# Nanobody replacements against a GCN5 N-acetyltransferase

The target was N-acetyltransferase GCN5 from Paenibacillaceae.

Target sequence: MSRYRFYPMTKDRALQISKWQYEYPYSMYNMDSSEDSILELMNGEYYYALDEHDDLIGFICVGESARVLGGYTAGIYTDLRKLDMGLGLKPDLAGNGRGQEFLSQVLSFLNNQFSGREYQLVVAAFNERAIKVYERIGFVKETHFMSKYEEKELEFISMSYIKKNE

Starting nanobody, numbered sequentially along the chain: EVQLVESGGGVVQPGGSLRLSCAASGSLLIFKLMAWYRQAPGKQRELVALIFSNGRIISADSVKGRFTISRVNAKDTVYLQMNSLRPEDTALYYCYMALGLFIDRGSYWGQGTLVTVSS

The two are predicted to dock like this:
């Protein structure tokens, strides 16, 4: 029914996304609009998403951009068959029941763009809303690990999407 | 705390070469972005070149073909090979490294190393 479209990041879209503000405790995902932040968004690993009305609704990233430092220590980045991924919905859409639809269409896009069949993401353990969405789609919790955020240790969970055969 | 240690600056004649290096102290980290910036007297700091962990490079137009940035992730080290130097390249050169946009936040600057290109 709804059909989202995904495009390589552009400077104008990076500027828009960089200004998004999430409420606590999700404010850990806020960006700044610095030149360095815009350049990272434009590093070739990010895509923006439009809905059927051409409204900007979210973004995704793949590869090293989706990785977190604690994951290297935890050894979760050693399987080259896994594509690391991350995603974000526009703040006013987050928590309004749109997450499952968005994730489903992200996976469809990734399946078309990459030959890889397994996906891995990392989520903060406190983000129960996102974890429930991931589980409903078919992601499974794997590794729990600590990583630094603002001089504190936070718990993160790796989750993998394993396509079921049959 | 992470500290960036720069070296390789100095005085050189026009047309000469210098190689800057910068290493992060402490435990090995994975920086998603490493860069060199420069600031000439009375001017704003400007990007010279940057390199992402995936190897992708962005350079200022004024240095393309003359400066080459590279990195060694196993040492948390970034290099700037500066060839065909010109007087307008005279500046204080700063090393910059950033962990990422989101969860692994942190950006670090070096103290700067002076490059002077004069006859």
């Amino acid at each position: 029914m709804s059909r989202y479209r995904f495009y390589p990041m552009t400077k104008d879209r990076a500027l828009q996304i960089s200004k998004w503000q999430y409420e606590y405790p999700y404010s850990m995902y806020n960006m700044d609009s610095s030149e360095d932040s815009i350049l990272e968004l434009m590093n070739g690993e990010y895509y923006y998403a439009l809905d059927e009305h051409d409204d900007l609704i979210g973004f995704i990233c793949v590869g090293e951009s989706a990785r977190v430092l604690g994951g290297y220590t935890a050894g979760i980045y050693t399987d080259l068959r896994k594509l690391d991924m991350g995603l974000g919905l526009k703040p006013d859409l987050a928590g309004n029941g749109r997450g499952q639809e968005f994730l489903s269409q992200v996976l469809s896009f990734l399946n078309n763009q990459f030959s890889g069949r397994e996906y891995q993401l990392v989520v903060a353990a406190f983000n129960e809303r996102a974890i429930k969405v991931y589980e409903r789609i078919g992601f499974v919790k794997e590794t729990h690990f600590m990583s630094k955020y603002e001089e504190k240790e936070l718990e993160f969970i790796s989750m993998s999407y394993i396509k079921k055969n049959e | 705390e992470v500290q960036l240690v720069e070296s390789g600056g100095g005085v050189v004649q026009p047309g000469g070469s210098l190689r800057l290096s910068c290493a992060a102290s402490g435990s090995l980290l994975i920086f998603k972005l490493m860069a060199w910036y420069r600031q000439a007297p009375g001017k704003q700091r400007e990007l010279v070149a940057l390199i992402f962990s995936n190897g992708r490079i962005i350079s200022a137009d004024s240095v393309k073909g003359r400066f080459t940035i590279s990195r060694v992730n196993a040492k948390d080290t970034v290099y700037l090979q500066m060839n065909s130097l010109r007087p307008e390249d005279t500046a204080l050169y700063y090393c910059y490294m950033a962990l990422g946009l989101f969860i692994d936040r942190g950006s670090y600057w070096g103290q700067g190393t002076l490059v002077t290109v004069s006859s």

All structures and outcomes here came from a structural model and remain plausible predictions, unverified by measurement.

## K32R, G100L and L101F

In CDR1, Lys32 hydrogen-bonded to the target backbone at Ser65 and Arg67. In CDR3, Gly100 grazed the target's Glu40, and Leu101 lay against its Ser37, Glu40, Leu41 and Tyr46. The mutant ranked about level with the starting design, which remained the incumbent.

Arg32 formed a salt bridge with target Glu40, Leu100 met target Asp36 and Glu40, and Phe101 moved to the target patch around Leu69. Other CDR3 contacts disappeared, perhaps cancelling these gains.

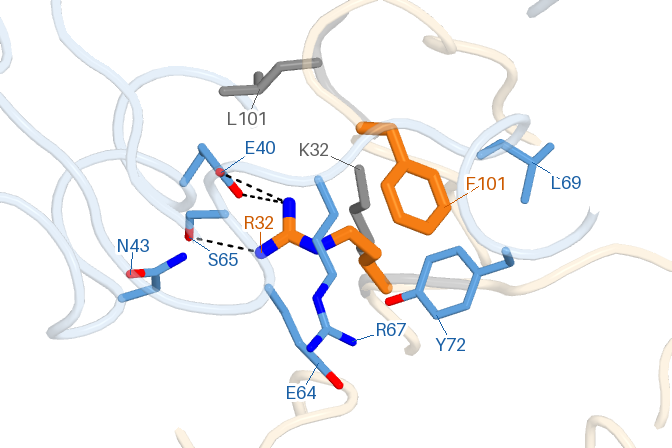
L101F and K32R near target Glu40, Ser65 and Leu69, with the old binder laid onto the new pose (old side chains gray, new orange, target residues blue). These views use one predicted model apiece and draw its polar contacts as dashes; a bond that most other predictions lack is treated as absent in the text.

## I30L and K32R

Both replacements fell in CDR1, where Ile30 rested on target Leu69 and Tyr72, and Lys32 on target Ser65. The pair ranked worse. Although both were conservative, the mutant could not be placed reliably, so contacts offered no explanation.

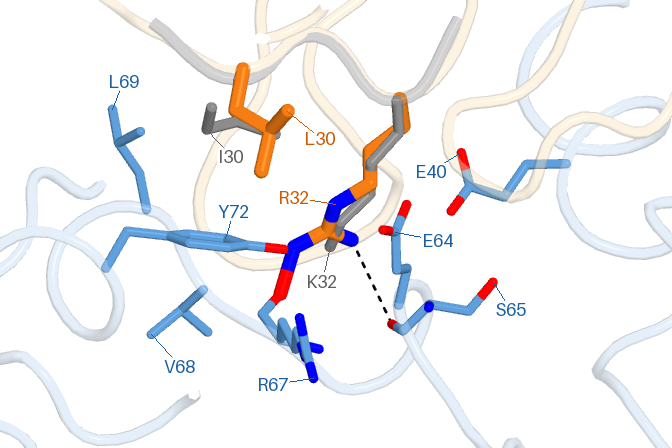
K32R and I30L with target Ser65, Arg67, Leu69 and Tyr72.

## L33Y

Leu33 in CDR1 only brushed target Asp36. Tyrosine was predicted to be helpful, and this mutant became the incumbent.

Tyr33 packed against that aspartate and hydrogen-bonded to it, while a few contacts shifted elsewhere. The longer side chain probably helped by bringing a hydroxyl to a carboxylate with which leucine could not bond.

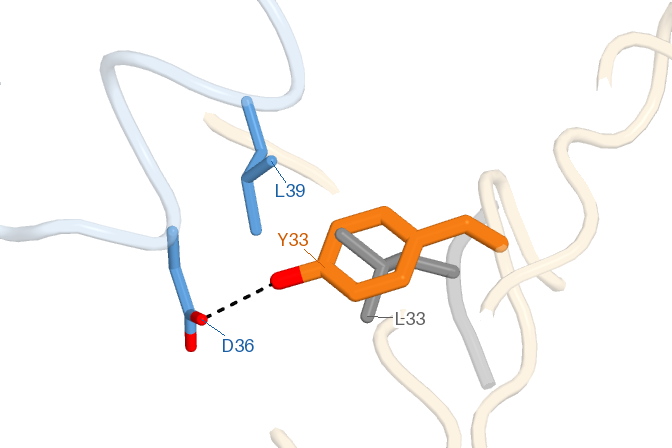
L33Y beside target Asp36 and Leu39.

## K32R and G106E

Lys32 touched target Glu64 and Ser65 and bonded to the Arg67 backbone, whereas Gly106 in CDR3 had no lasting contact. This mutant ranked worse than the incumbent. No dependable pose emerged, though an added carboxylate may have been unwelcome near so acidic a surface.

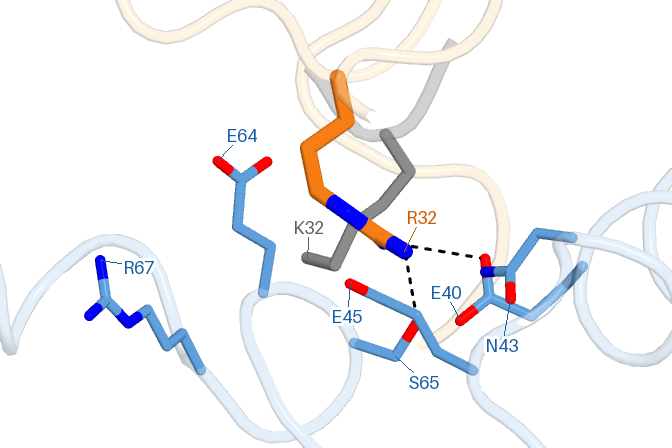
K32R among target Glu40, Glu64, Ser65 and Arg67.

## F52W and L101S

Phe52 in CDR2 covered target Leu39 and Asn43, while Leu101 lay against target Met31, Ser37, Glu40 and Leu41. The mutant ranked better, and both replacements were carried forward alongside L33Y.

Trp52 kept the same partners. Ser101 retained a backbone hydrogen bond to target Glu40 and added side-chain bonds to that glutamate and the target's Asp36 backbone. A small hydroxyl plausibly suited this polar helix, but neither replacement was tested alone.

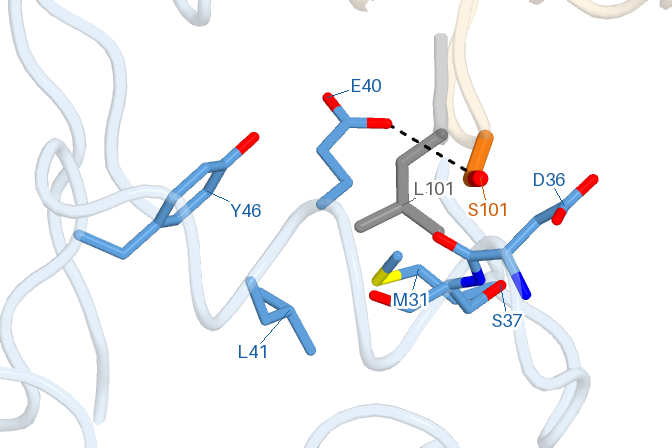
L101S with target Asp36, Ser37, Glu40 and Leu41.

## W52F, R56K and S101D

Trp52 sat on target Leu39 and Asn43, Arg56 in CDR2 bonded to the target's Met42 backbone, and Ser101 bonded to target Asp36 and Glu40. Replacing all three was predicted to be very harmful. The pose was uncertain, but Asp101 would have brought negative charge close to those acidic residues, making repulsion a possible cause.

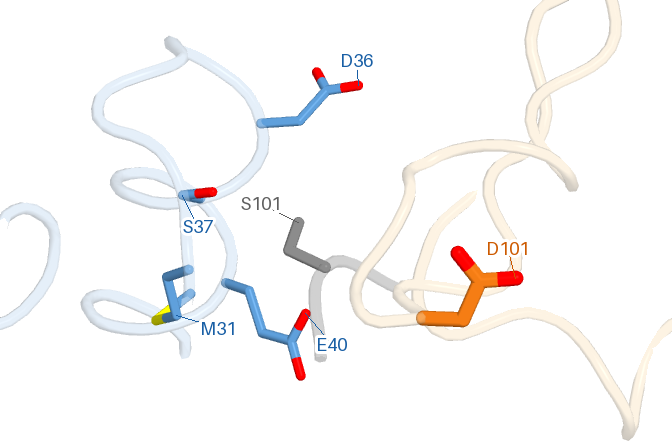
S101D laid onto the earlier design's pose, near target Asp36, Ser37 and Glu40.

## I30G

Ile30 leaned on target Leu69. With glycine in its place, the design ranked worse.

Gly30 made no persistent contact, and the binder's Lys32 lost its bond to the target's Arg67 backbone. In this pose, the isoleucine apparently helped hold CDR1 against the target.

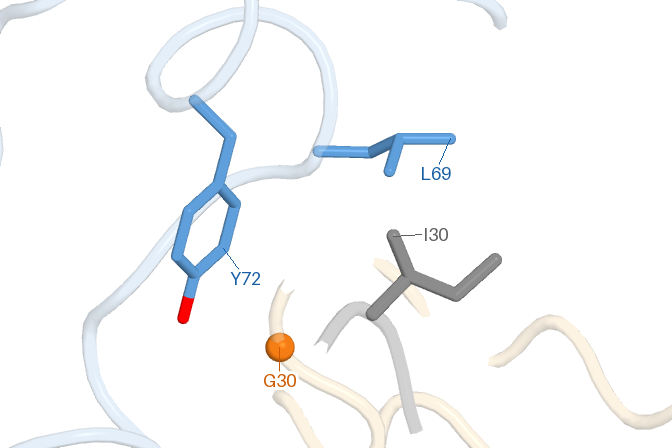
I30G beside target Leu69 and Tyr72.

## K32R and W52F

Lys32 contacted target Ser65 and Arg67, and Trp52 covered target Leu39 and Asn43. Together, the replacements were predicted to be harmful.

Arg32 formed salt bridges with target Glu45 and Glu64, but Phe52 no longer reached Leu39. The binder's Tyr33 also traded its bond to target Asp36 for bonds to Glu40 and Asn43. The new charge pairs seemingly did not repay the disturbance along that helix.

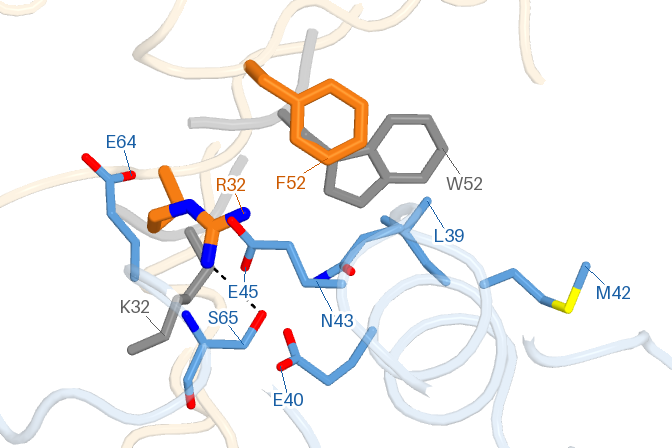
K32R and W52F with target Leu39, Asn43, Glu45 and Glu64.

## L29V, W52N and G100K

Leu29 in CDR1 and Gly100 made only glancing contact with target Tyr72 and Glu40, respectively, while Trp52 rested on target Leu39 and Asn43. The mutant ranked far worse and had no trustworthy pose. Losing the aromatic surface at position 52 was a plausible cause, inseparable from the other replacements.

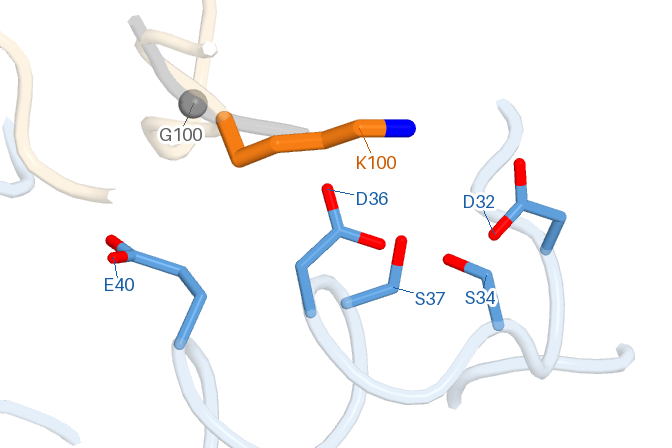
G100K near target Asp36, Ser37 and Glu40.

## K32E, S101L and D104I

All three old residues made hydrogen bonds to the target: Lys32 to its Arg67, Ser101 to its Asp36 and Glu40, and Asp104 in CDR3 to its Leu69. The combination was predicted to be strongly harmful.

The model could not settle on a pose. Leucine and isoleucine side chains cannot form such bonds, and Glu32 may have been repelled by nearby target glutamates.

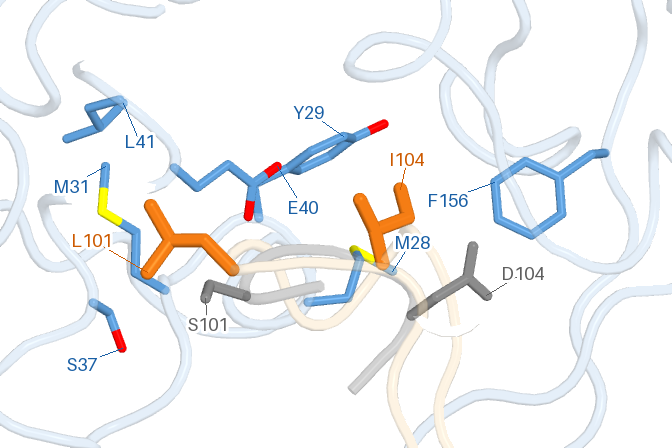
S101L and D104I with target Met28, Tyr29, Ser37 and Glu40.

## I103G

Ile103 in CDR3 nestled among target Met28, Tyr29, Val68 and Phe156. Removing its side chain made the design rank far worse.

Gly103 merely skimmed target Tyr149, and the neighbouring Asp104 came away from target Val68. The likely cost was leaving a hydrophobic patch uncovered with little in return.

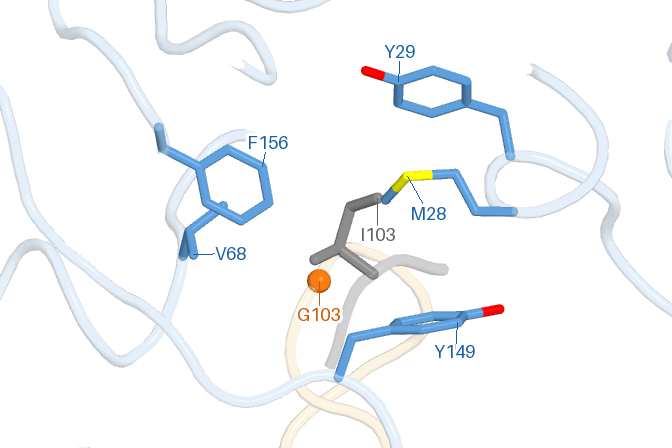
I103G among target Met28, Tyr29, Val68, Tyr149 and Phe156.

## K32R and I103G

Lys32 lay against target Ser65 and bonded to the Arg67 backbone, while Ile103 filled the hydrophobic patch. This mutant ranked far below the incumbent. Its contacts could not be read reliably, but arginine evidently did not make up for the missing isoleucine.

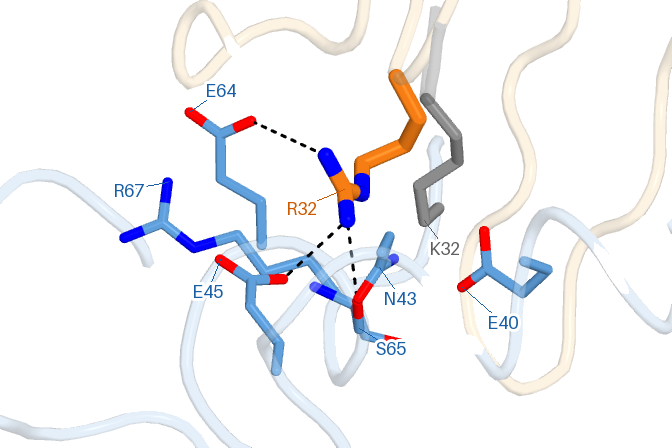
K32R near target Glu45, Glu64, Ser65 and Arg67.

## K32R and Y33F

These CDR1 neighbours both hydrogen-bonded to the target, Lys32 to its Arg67 backbone and Tyr33 to its Asp36. Their replacement was predicted to do substantial harm.

No reliable pose resulted. Phenylalanine lacks the hydroxyl that engaged the aspartate, which could explain the drop, although K32R may have contributed.

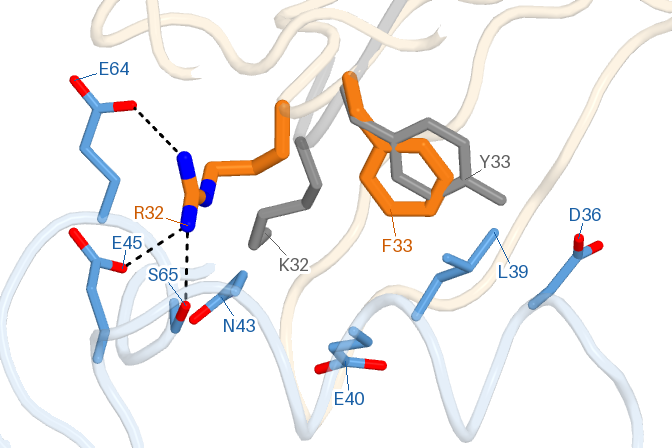
K32R and Y33F with target Asp36, Leu39, Glu64 and Ser65.

## I30G, A98L and I103G

Ile30 touched target Leu69, Ala98 in CDR3 had no stable partner, and Ile103 sat among target Met28, Tyr29, Val68 and Phe156. The mutant ranked far better and became the incumbent, with all three replacements retained.

The pose shifted. Leu98 packed against target Asp36 and Glu40, and Gly103 formed a backbone-to-backbone hydrogen bond with target Glu150. Gly30 hardly reached target Leu69, but the binder's Leu29 settled onto that leucine and target Tyr72. Framework Tyr37 gained a bond to target Glu35, while Lys32 lost its earlier contacts.

Each glycine had been harmful alone. Leu98 may have supported a new arrangement that flexible glycines could accommodate, but A98L was never isolated, so the gain belonged to the combination.

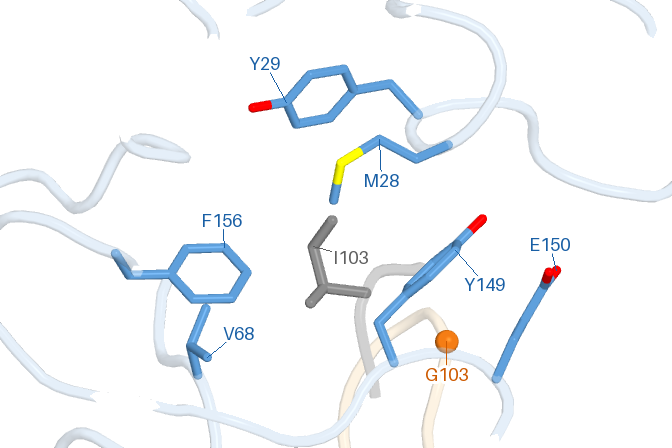
I103G with target Met28, Tyr29, Tyr149 and Glu150.

## Y33N and D104E

In the shifted pose, Tyr33 bonded to target Asp36 and lay on Leu39, while Asp104 touched target Leu69 and Lys148. The mutant ranked much worse, and its placement was unresolved. Asparagine may have been too short to do the tyrosine's job, though the longer Glu104 could also have interfered.

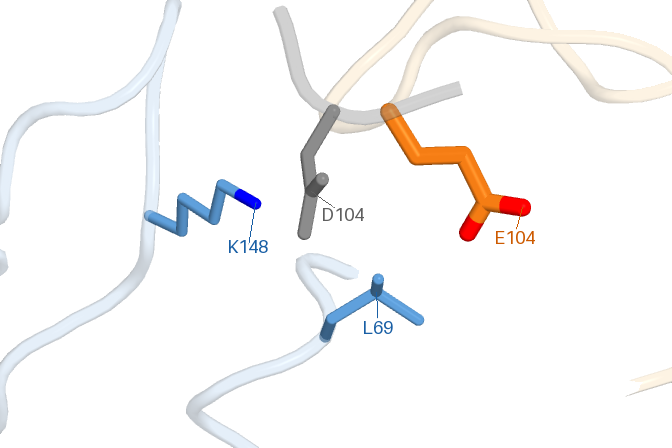
D104E laid onto the earlier design's pose, beside target Leu69 and Lys148.

## Y33R and R105G

Tyr33 engaged target Asp36 and Leu39. Arg105 in CDR3 hydrogen-bonded to target Ser37 and formed a salt bridge with Glu40. Changing both was predicted to be very harmful.

Arg33 made a salt bridge with target Asp36, but Gly105 only grazed target Leu69. The binder's Tyr37 and Trp52 lost their bonds to target Glu35 and Leu39, respectively. The new charge pair and some extra CDR3 packing apparently could not replace the network along the helix.

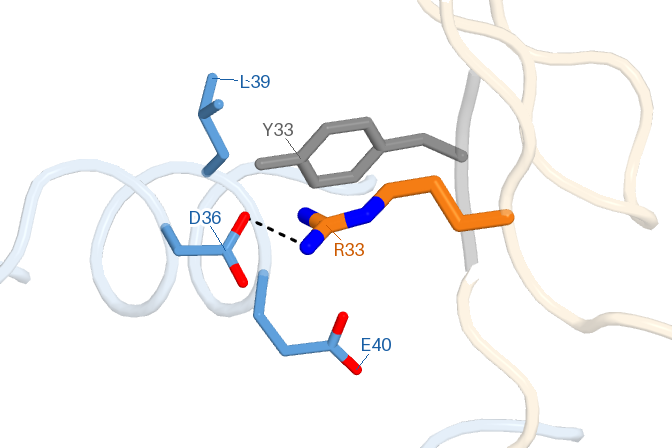
Y33R beside target Asp36, Leu39 and Glu40.

## L50A

Leu50 in CDR2 pressed against target Leu39. The alanine mutant ranked far worse and yielded no convincing pose. A methyl group was probably too small to complete the nonpolar cluster that the binder's Tyr33, Leu50 and Trp52 had formed around that target leucine.

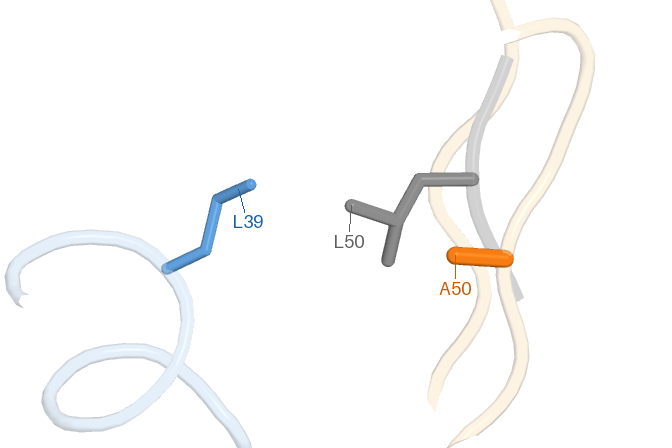
L50A beside target Leu39.

## The design with I30G, L33Y, F52W, A98L, L101S and I103G

The best design overall carried these six replacements. It ranked far better than the start, and its interface was predicted with confidence.

Final sequence: EVQLVESGGGVVQPGGSLRLSCAASGSLLGFKYMAWYRQAPGKQRELVALIWSNGRIISADSVKGRFTISRVNAKDTVYLQMNSLRPEDTALYYCYMLLGSFGDRGSYWGQGTLVTVSS

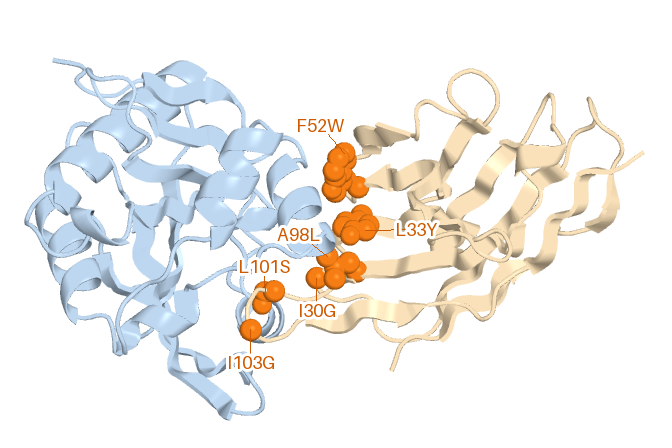
The whole final complex, with the target pale blue, the binder pale orange and side chains that differ from the start as orange spheres.

## What the predictions favored

The predictions favored a binder that combined hydrogen bonding and nonpolar packing along the target's acidic helix, from Glu35 to Met42. Binder tyrosines at 33 and 96 bonded to target Asp36, Tyr37 to target Glu35, and Arg105 paired with target Glu40. Bulky Leu50 and Trp52 covered target Leu39, Leu98 lay along the helix, and Arg56 bonded to the backbone at its end.

Elsewhere, the binder's hydrophobic Leu29 covered target Leu69 and Tyr72, and Phe102 covered target Met28, Tyr29 and Tyr149. Small, polar Ser101 bonded to the target backbone. The preference at binder positions 30 and 103 depended on context: isoleucine in the earlier pose, and glycines only when introduced together with Leu98.

The predictions argued against shortening Leu50 or introducing either glycine alone. Mutants that replaced Tyr33 or Trp52, removed Arg105, or added acidic residues also ranked lower, although each carried other changes. K32R never appeared in an improved mutant, even when it formed new salt bridges, so charge pairing alone was a poor guide to this surface.